Substitutions in a minibinder against a WXG100 family protein

The binder covered a long, largely hydrophobic surface formed by the helices of the target, a bacterial WXG100 family type VII secretion protein. It was a 64-residue minibinder with two helices joined by a loop. All structures and outcomes described here were computed from predicted complexes, and none was measured.

Target sequence: MATRVERGGIEECVKKINSAIEQLTSAATEINSSMDELPNYWEGAAYDNARSTYEEEYQTLLTTTVPEAVGNFRDYINQCMEKIIEIDEQLAGN

Starting binder sequence: MDREALARFRRRVARRLSRFVSTLRRFARSFASSSSDGGAFAVASFVSRASSLIFRFIRRLRKA

Modelled complex:
């Protein structure tokens, strides 16, 4: 059952999620750097529109909102694991 | 204005945005393997919404 993952399996999942956070952060940095280059290729209204859209709608999403949300979901898994371990210990060790 | 340089820039940004979405989707799969409750549904909903917004930006870049 998906909800009954062994401790080692949960720890491996958390490691994969932490790796995903690093990859998301690195990708966001690369995208930011690309958008900073935009003035070198565009001038006028098209540049202002694309840059403004990125800054207003996407920059925070990519650099902050998504990585933080993924981290919060990871923390939720860890909290669930800690509760399961406590219950298992109570049942086993009485 | 160098149209070729602009096209290369648009493709580069689009590729990087697509990789971001792919990473999100891998996260959702990893999370689902560890949870089958409302948390897995919340993650799937979040990833779907974020992906949709990001693909909309990719489409804007390709049309500009």
């Amino acid at each position: 059952m998906a909800t009954r993952v062994e401790r080692g399996g949960i720890e491996e999942c958390v490691k994969k999620i932490n790796s995903a956070i690093e990859q998301l952060t690195s990708a966001a940095t690369e995208i930011n750097s690309s958008m900073d280059e935009l003035p070198n290729y565009w001038e006028g209204a098209a540049y202002d529109n694309a840059r403004s859209t990125y800054e207003e709608e996407y920059q925070t999403l990519l650099t902050t909102t998504v990585p933080e949300a993924v981290g919060n979901f990871r923390d939720y898994i860890n909290q669930c694991m800690e509760k399961i371990i406590e219950i298992d210990e109570q049942l086993a060790g009485n | 204005m160098d149209r070729e340089a602009l096209a290369r820039f648009r493709r580069r940004v689009a590729r990087r945005l697509s990789r971001f979405v792919s990473t999100l989707r891998r996260f959702a799969r990893s999370f689902a393997s560890s949870s089958s409750d409302g948390g897995a549904f919340a993650v799937a909903s979040f990833v779907s919404r974020a992906s949709s917004l990001i693909f909309r930006f990719i489409r804007r870049l390709r049309k500009a």

Each round introduced substitutions into the parent sequence, the best binder design up to that point, and was compared with it.

1. Phenylalanine 27 was changed to isoleucine, which was predicted to impair binding severely. From the first helix, Phe27 had rested against target Ile17, Val70 and Phe73, whereas the variant could not be placed reliably on the target. The smaller, branched side chain probably filled this hydrophobic patch less well. The parent was kept.

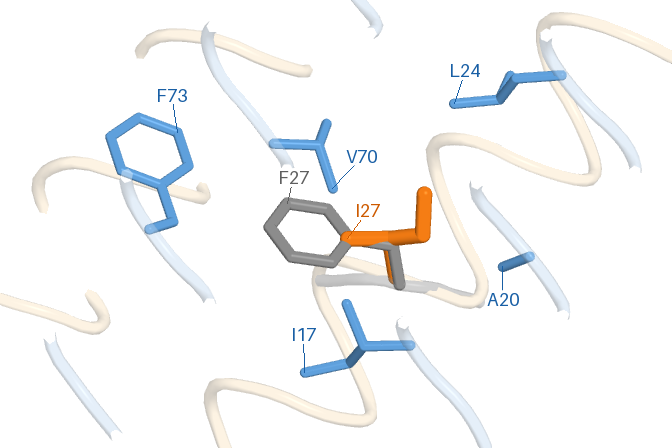
Phenylalanine 27 to isoleucine near target Ile17, Val70 and Phe73, with the old side chain gray, the new one orange and target residues blue. Dashes in these pictures mark polar contacts in a single prediction; a bond that most other predictions lack is treated as absent in the text.

2. Phenylalanine 27 to serine, serine 33 to methionine, phenylalanine 46 to tyrosine and alanine 50 to valine together gave a far poorer predicted binder, which was discarded. No dependable binding mode emerged. Replacing the Phe27 ring with a small polar group was a plausible cause, although Phe46 had also contacted target Val66, Ala69 and Phe73, and the effects were not separable.

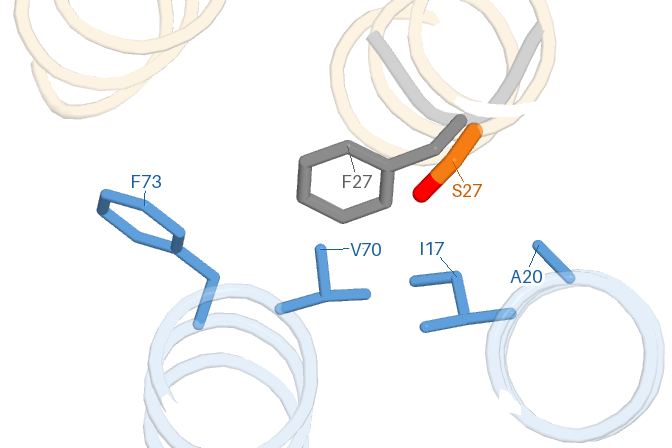
Phenylalanine 27 to serine, overlaid on the parent pose, with target Ile17, Val70 and Phe73.

3. Valine 43 to leucine, in the second helix, was computed to be strongly unfavorable and was dropped. Both side chains touched target Phe73. Elsewhere, binder Phe27 and Phe31 gained contacts, while Arg26 lost its hydrogen bond to target Gln23. The interface appeared to have shifted, but the contacts did not account for so large a penalty.

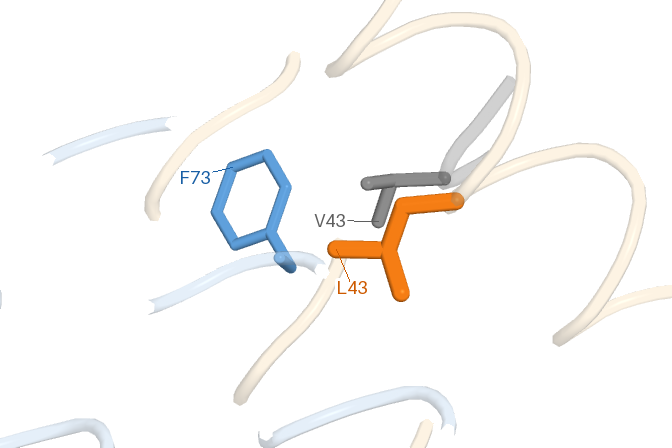
Valine 43 to leucine beside target Phe73.

4. Phenylalanine 20 to glycine and arginine 26 to glutamine were predicted to destabilize the complex greatly, and the parent stood. Phe20 had sat among target Leu24, Ala27, Leu62 and Val66, and Arg26 had hydrogen-bonded to target Gln23. The variant's position was uncertain. Glycine would be expected to leave a central cavity and weaken the helix, though it was not tested alone.

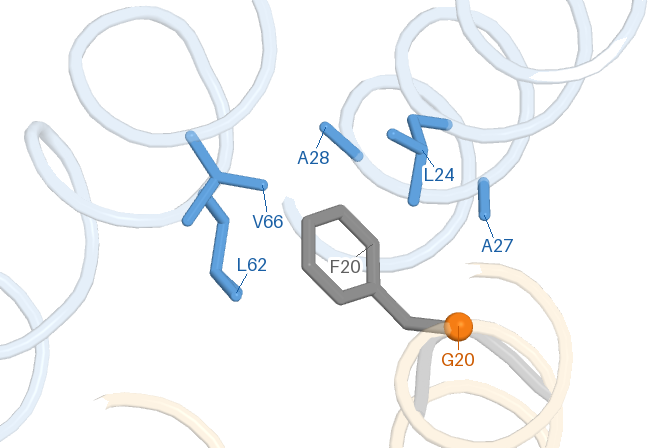
Phenylalanine 20 to glycine, overlaid on the parent pose, with target Leu24, Ala27, Leu62 and Val66.

5. Alanine 5 to glycine, arginine 12 to histidine, phenylalanine 31 to tyrosine and isoleucine 54 to leucine were far inferior by the score and were not retained. Tyr31 preserved contact with target Phe73 and Ile77, and Leu54 added target Leu61 to Leu62. However, His12 lacked the salt bridge to target Glu37, and binder Arg16 lost its hydrogen bonds to target Glu30 and Ser34. These polar losses may have contributed.

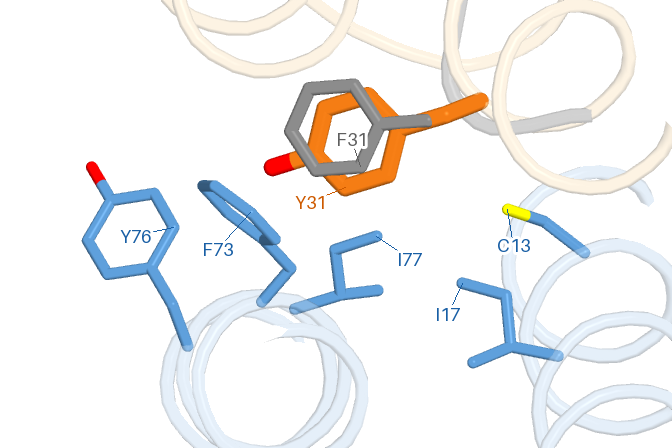
Phenylalanine 31 to tyrosine near target Phe73, Tyr76 and Ile77.

6. Phenylalanine 9 to methionine and phenylalanine 20 to tyrosine were predicted to improve binding. Tyr20 stayed against target Leu24, Leu62 and Val66, reached Ile31 and formed a hydrogen bond to the Leu62 backbone. Met9 kept target Tyr41 but exchanged Ser34, Met35 and Leu38 for Glu37. A ring that both filled the hydrophobic site and anchored its hydroxyl offered a likely explanation, although neither substitution was isolated. This variant became the parent.

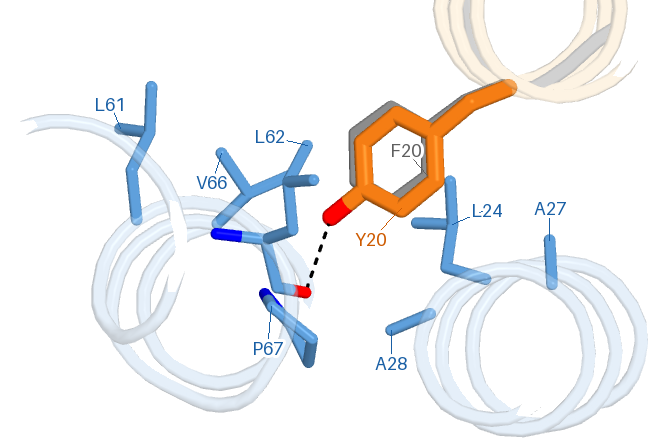
Phenylalanine 20 to tyrosine among target Leu24, Ala27, Leu62 and Val66.

7. Tyrosine 20 to aspartate produced a much poorer predicted binder and was rejected. The ring contacts and the hydrogen bond to target Leu62 gave way to a complex with no well-defined arrangement. A short, charged side chain presumably could neither fill this nonpolar site nor tolerate burial there.

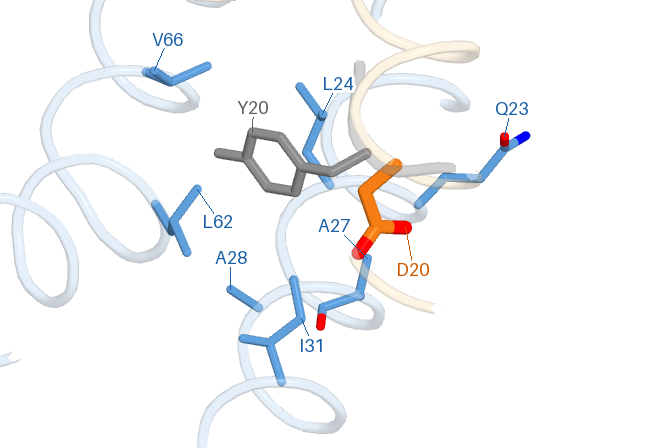
Tyrosine 20 to aspartate, overlaid on the parent pose, with target Leu24, Ile31, Leu62 and Val66.

8. Methionine 9 to glutamine and isoleucine 54 to tryptophan were computed to be highly unfavorable, leaving the parent in place. Gln9 made new hydrogen bonds to target Glu37 and the Ser34 backbone, and Trp54 extended from target Leu62 to Tyr58 and Leu61. These added contacts did not explain the result. Position 54 may have been sensitive to shape, since leucine there had also accompanied a large decline.

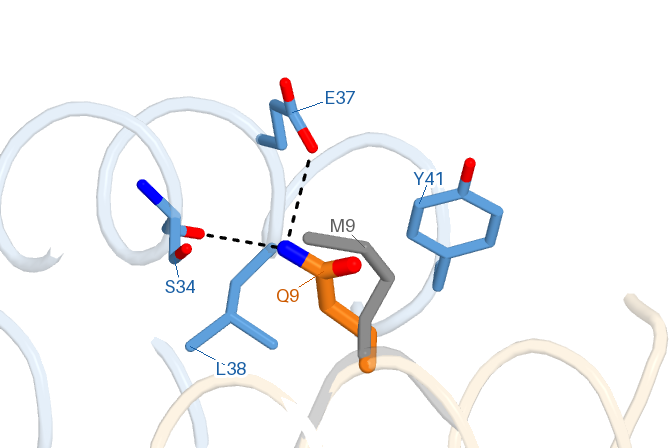
Methionine 9 to glutamine near target Ser34, Glu37, Leu38 and Tyr41.

9. Phenylalanine 46 to histidine and alanine 50 to valine left predicted binding essentially unchanged and were not adopted. His46 retained target Ala69 and Phe73 but lost Val66, while Val50 settled against Val66, which alanine had only grazed. One residue may have compensated for the other.

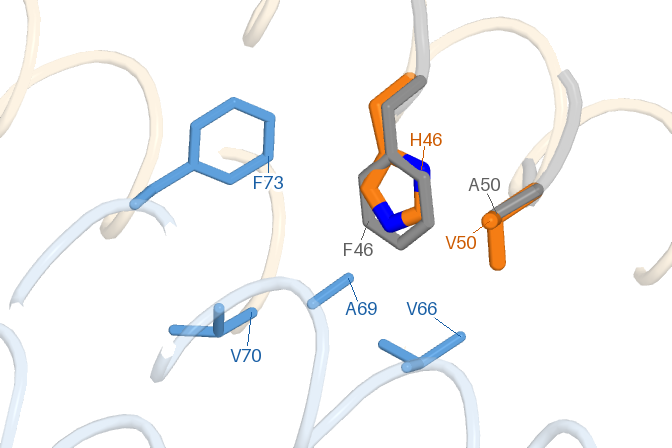
Phenylalanine 46 to histidine and alanine 50 to valine, with target Val66, Ala69 and Phe73.

10. Threonine 23 to isoleucine was predicted to stabilize the complex. Thr23 had touched target Ala20 and Leu24, and Ile23 kept both while adding Gln23. Isoleucine retains threonine's branched shape without the hydroxyl, which probably suited this mostly nonpolar stretch of the target helix. The substitution entered the parent sequence.

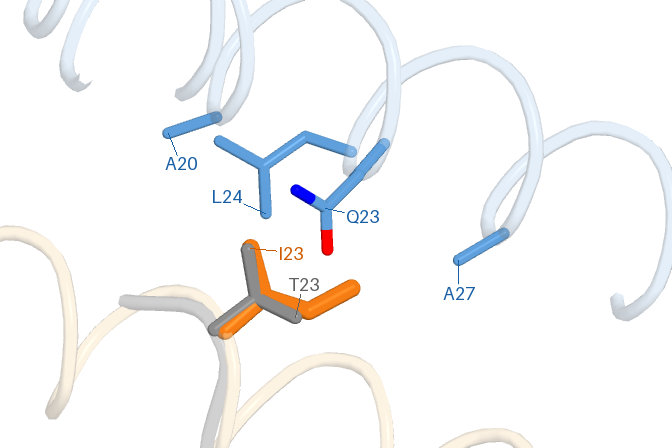
Threonine 23 to isoleucine beside target Ala20, Gln23 and Leu24.

11. Valine 13 to phenylalanine, phenylalanine 27 to isoleucine, valine 43 to phenylalanine and alanine 50 to valine were inferior by the score and were set aside. Phe13 added target Ile31 and Tyr54 to its neighbors. Ile27 lost target Ile17 and Phe73 but reached Ala20 and Leu24, Phe43 gained target Val70, and Val50 met target Leu61 and Val66. Unlike in round 1, Ile27 was compatible with a defined complex, perhaps because the larger residues partly made up for the missing ring.

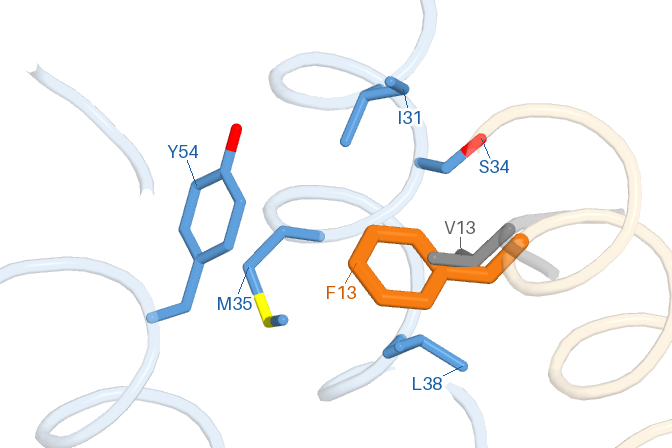
Valine 13 to phenylalanine among target Ile31, Ser34, Met35, Leu38 and Tyr54.

12. Leucine 6 to alanine, serine 34 to arginine, valine 43 to methionine and arginine 60 to leucine gave a better predicted binder. Met43 spread from target Phe73 to Ala69 and Val70. Leu60 lay against target Ala50 and Thr53, giving up arginine's hydrogen bond to Thr53. Ala6 kept target Trp42 but lost Tyr41, and Arg34, in the loop, left target Cys13. Binder Asp37 also gained a hydrogen bond to target Tyr76. Broader nonpolar coverage may have helped, with flexible methionine fitting where leucine had not, but no single substitution could be credited. All four were carried forward.

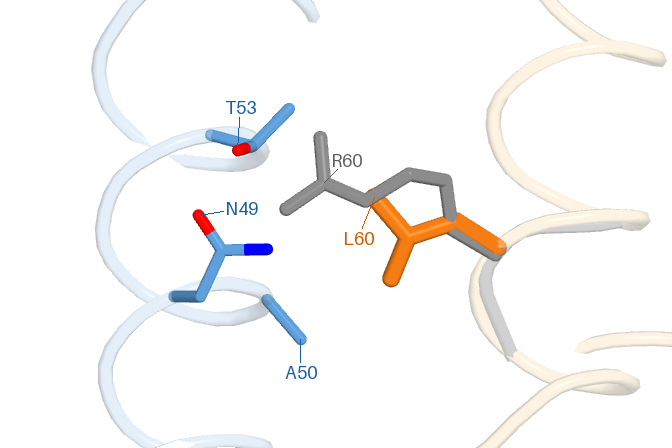
Arginine 60 to leucine near target Asn49, Ala50 and Thr53.

13. Methionine 9 to glycine and glycine 39 to alanine were computed to be neutral, so the parent remained. Position 9 lost target Tyr41, but binder Ala5 took up contact with that ring, and Ala39 rested on target Tyr76. Either Met9 contributed little or these gains offset its removal.

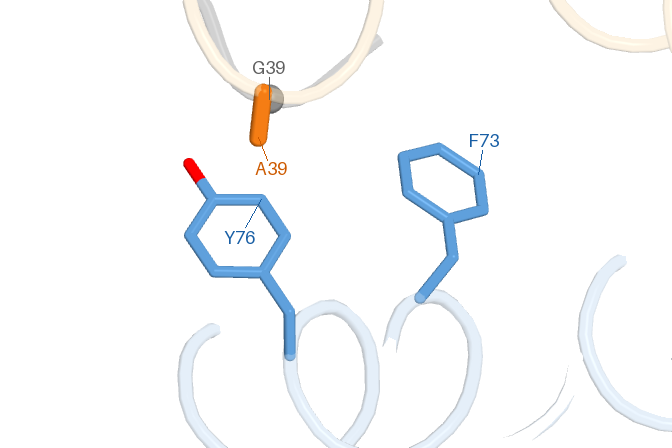
Glycine 39 to alanine beside target Phe73 and Tyr76.

14. Isoleucine 23 to valine was about equivalent by the score and was not taken up. Val23 maintained contact with target Gln23 and Leu24 and recovered Ala20. Together with round 10, this suggested that nonpolar character mattered more here than length.

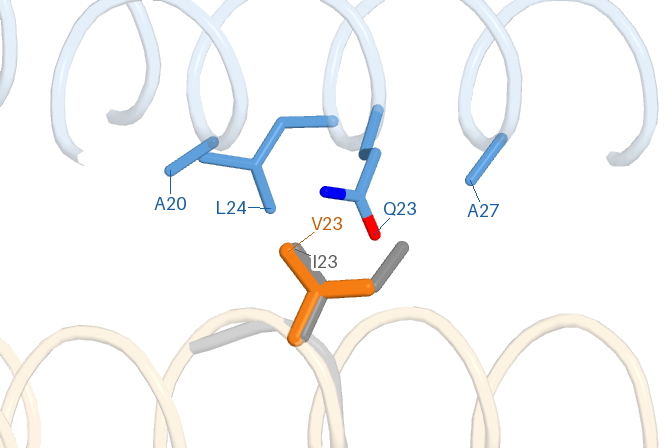
Isoleucine 23 to valine beside target Ala20, Gln23 and Leu24.

15. Arginine 10 to phenylalanine and arginine 56 to valine were predicted to impair binding, and the parent was retained. Arg10 had lain against target Trp42, whereas Phe10 contacted target Tyr47 instead. Binder Ala64 also lost Trp42, while position 56 remained marginal to the interface. Reduced coverage of the tryptophan, whose ring pairs well with arginine, was a possible cause.

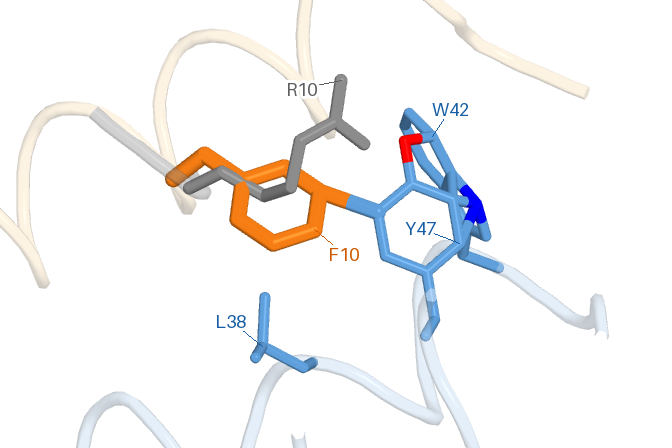
Arginine 10 to phenylalanine near target Leu38, Trp42 and Tyr47.

16. Arginine 10 to methionine, arginine 16 to lysine, tyrosine 20 to valine and leucine 61 to valine were computed to be very unfavorable and were discarded. The variant had no reliable placement. Valine could reproduce neither the reach nor the hydrogen bond of Tyr20, consistent with the other nonaromatic residues tried there. Disturbing the hydrogen bonds of Arg16 to target Glu30 and Ser34, or the contact of Arg10 with target Trp42, may have added to the effect.

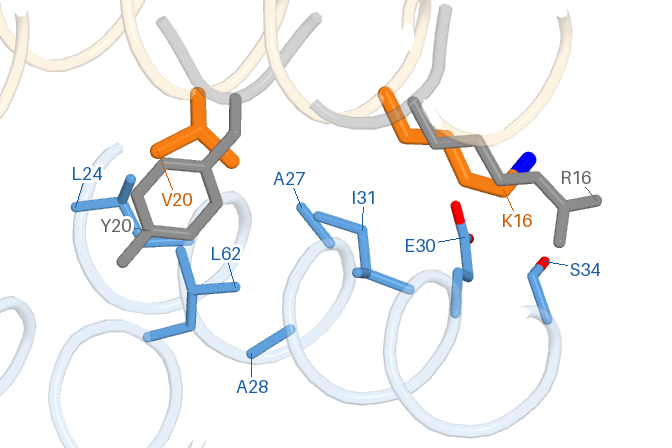
Tyrosine 20 to valine and arginine 16 to lysine, overlaid on the parent pose, with target Leu24, Glu30, Ser34 and Leu62.

17. Arginine 12 to isoleucine and phenylalanine 46 to tyrosine made no appreciable difference to predicted binding and were not kept. Ile12 gave up the salt bridge to target Glu37, and Tyr46 held target Val66 and Ala69 but lost Thr65. The salt bridge therefore seemed dispensable in this background, which weakened it as an explanation for round 5.

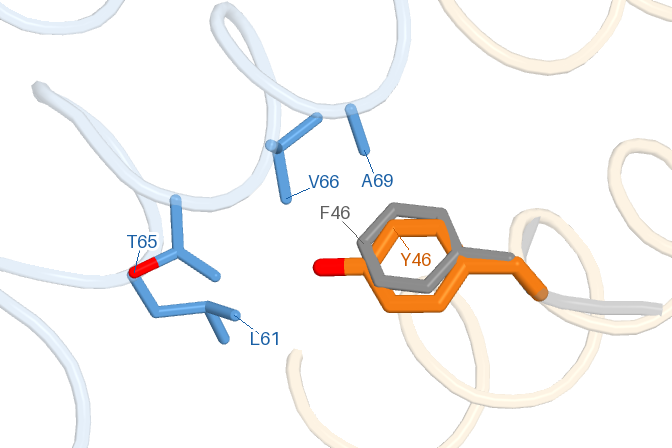
Phenylalanine 46 to tyrosine near target Thr65, Val66 and Ala69.

The best design was the one from round 12, which also carried the substitutions of rounds 6 and 10. It was a far better predicted binder than the starting sequence, with a confidently modelled interface.

Final binder sequence: MDREAAARMRRRVARRLSRYVSILRRFARSFASRSSDGGAFAMASFVSRASSLIFRFIRLLRKA

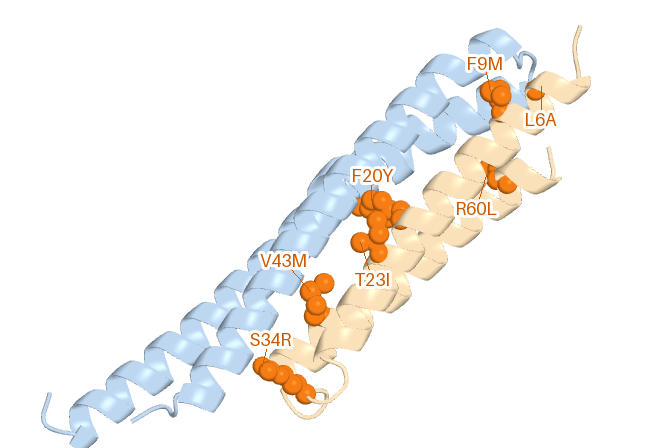
The whole final complex, with the target pale blue, the binder pale orange and side chains that differ from the start as orange spheres.

Overall, the predictions favored a continuous hydrophobic face built around two aromatic binder residues. Position 20 was best served by tyrosine, among target Leu24, Ile31, Leu62 and Val66 and hydrogen-bonded to the Leu62 backbone. Position 27 favored phenylalanine against target Ile17, Val70 and Phe73. Position 23 suited a branched nonpolar residue, either isoleucine or valine. Met43 against target Ala69, Val70 and Phe73, and Leu60 against target Ala50 and Thr53, were favored as part of a group.

On less direct evidence, the predictions supported keeping binder Arg10 on target Trp42, Arg16 bonded to target Glu30 and Ser34, and Ile54 on target Leu62. Binder positions 9, 12 and 46 tolerated some variation. The choices to avoid were small or charged residues at position 20, loss of the ring at 27, leucine at 43 in the starting background, and bulk added merely to create more contacts.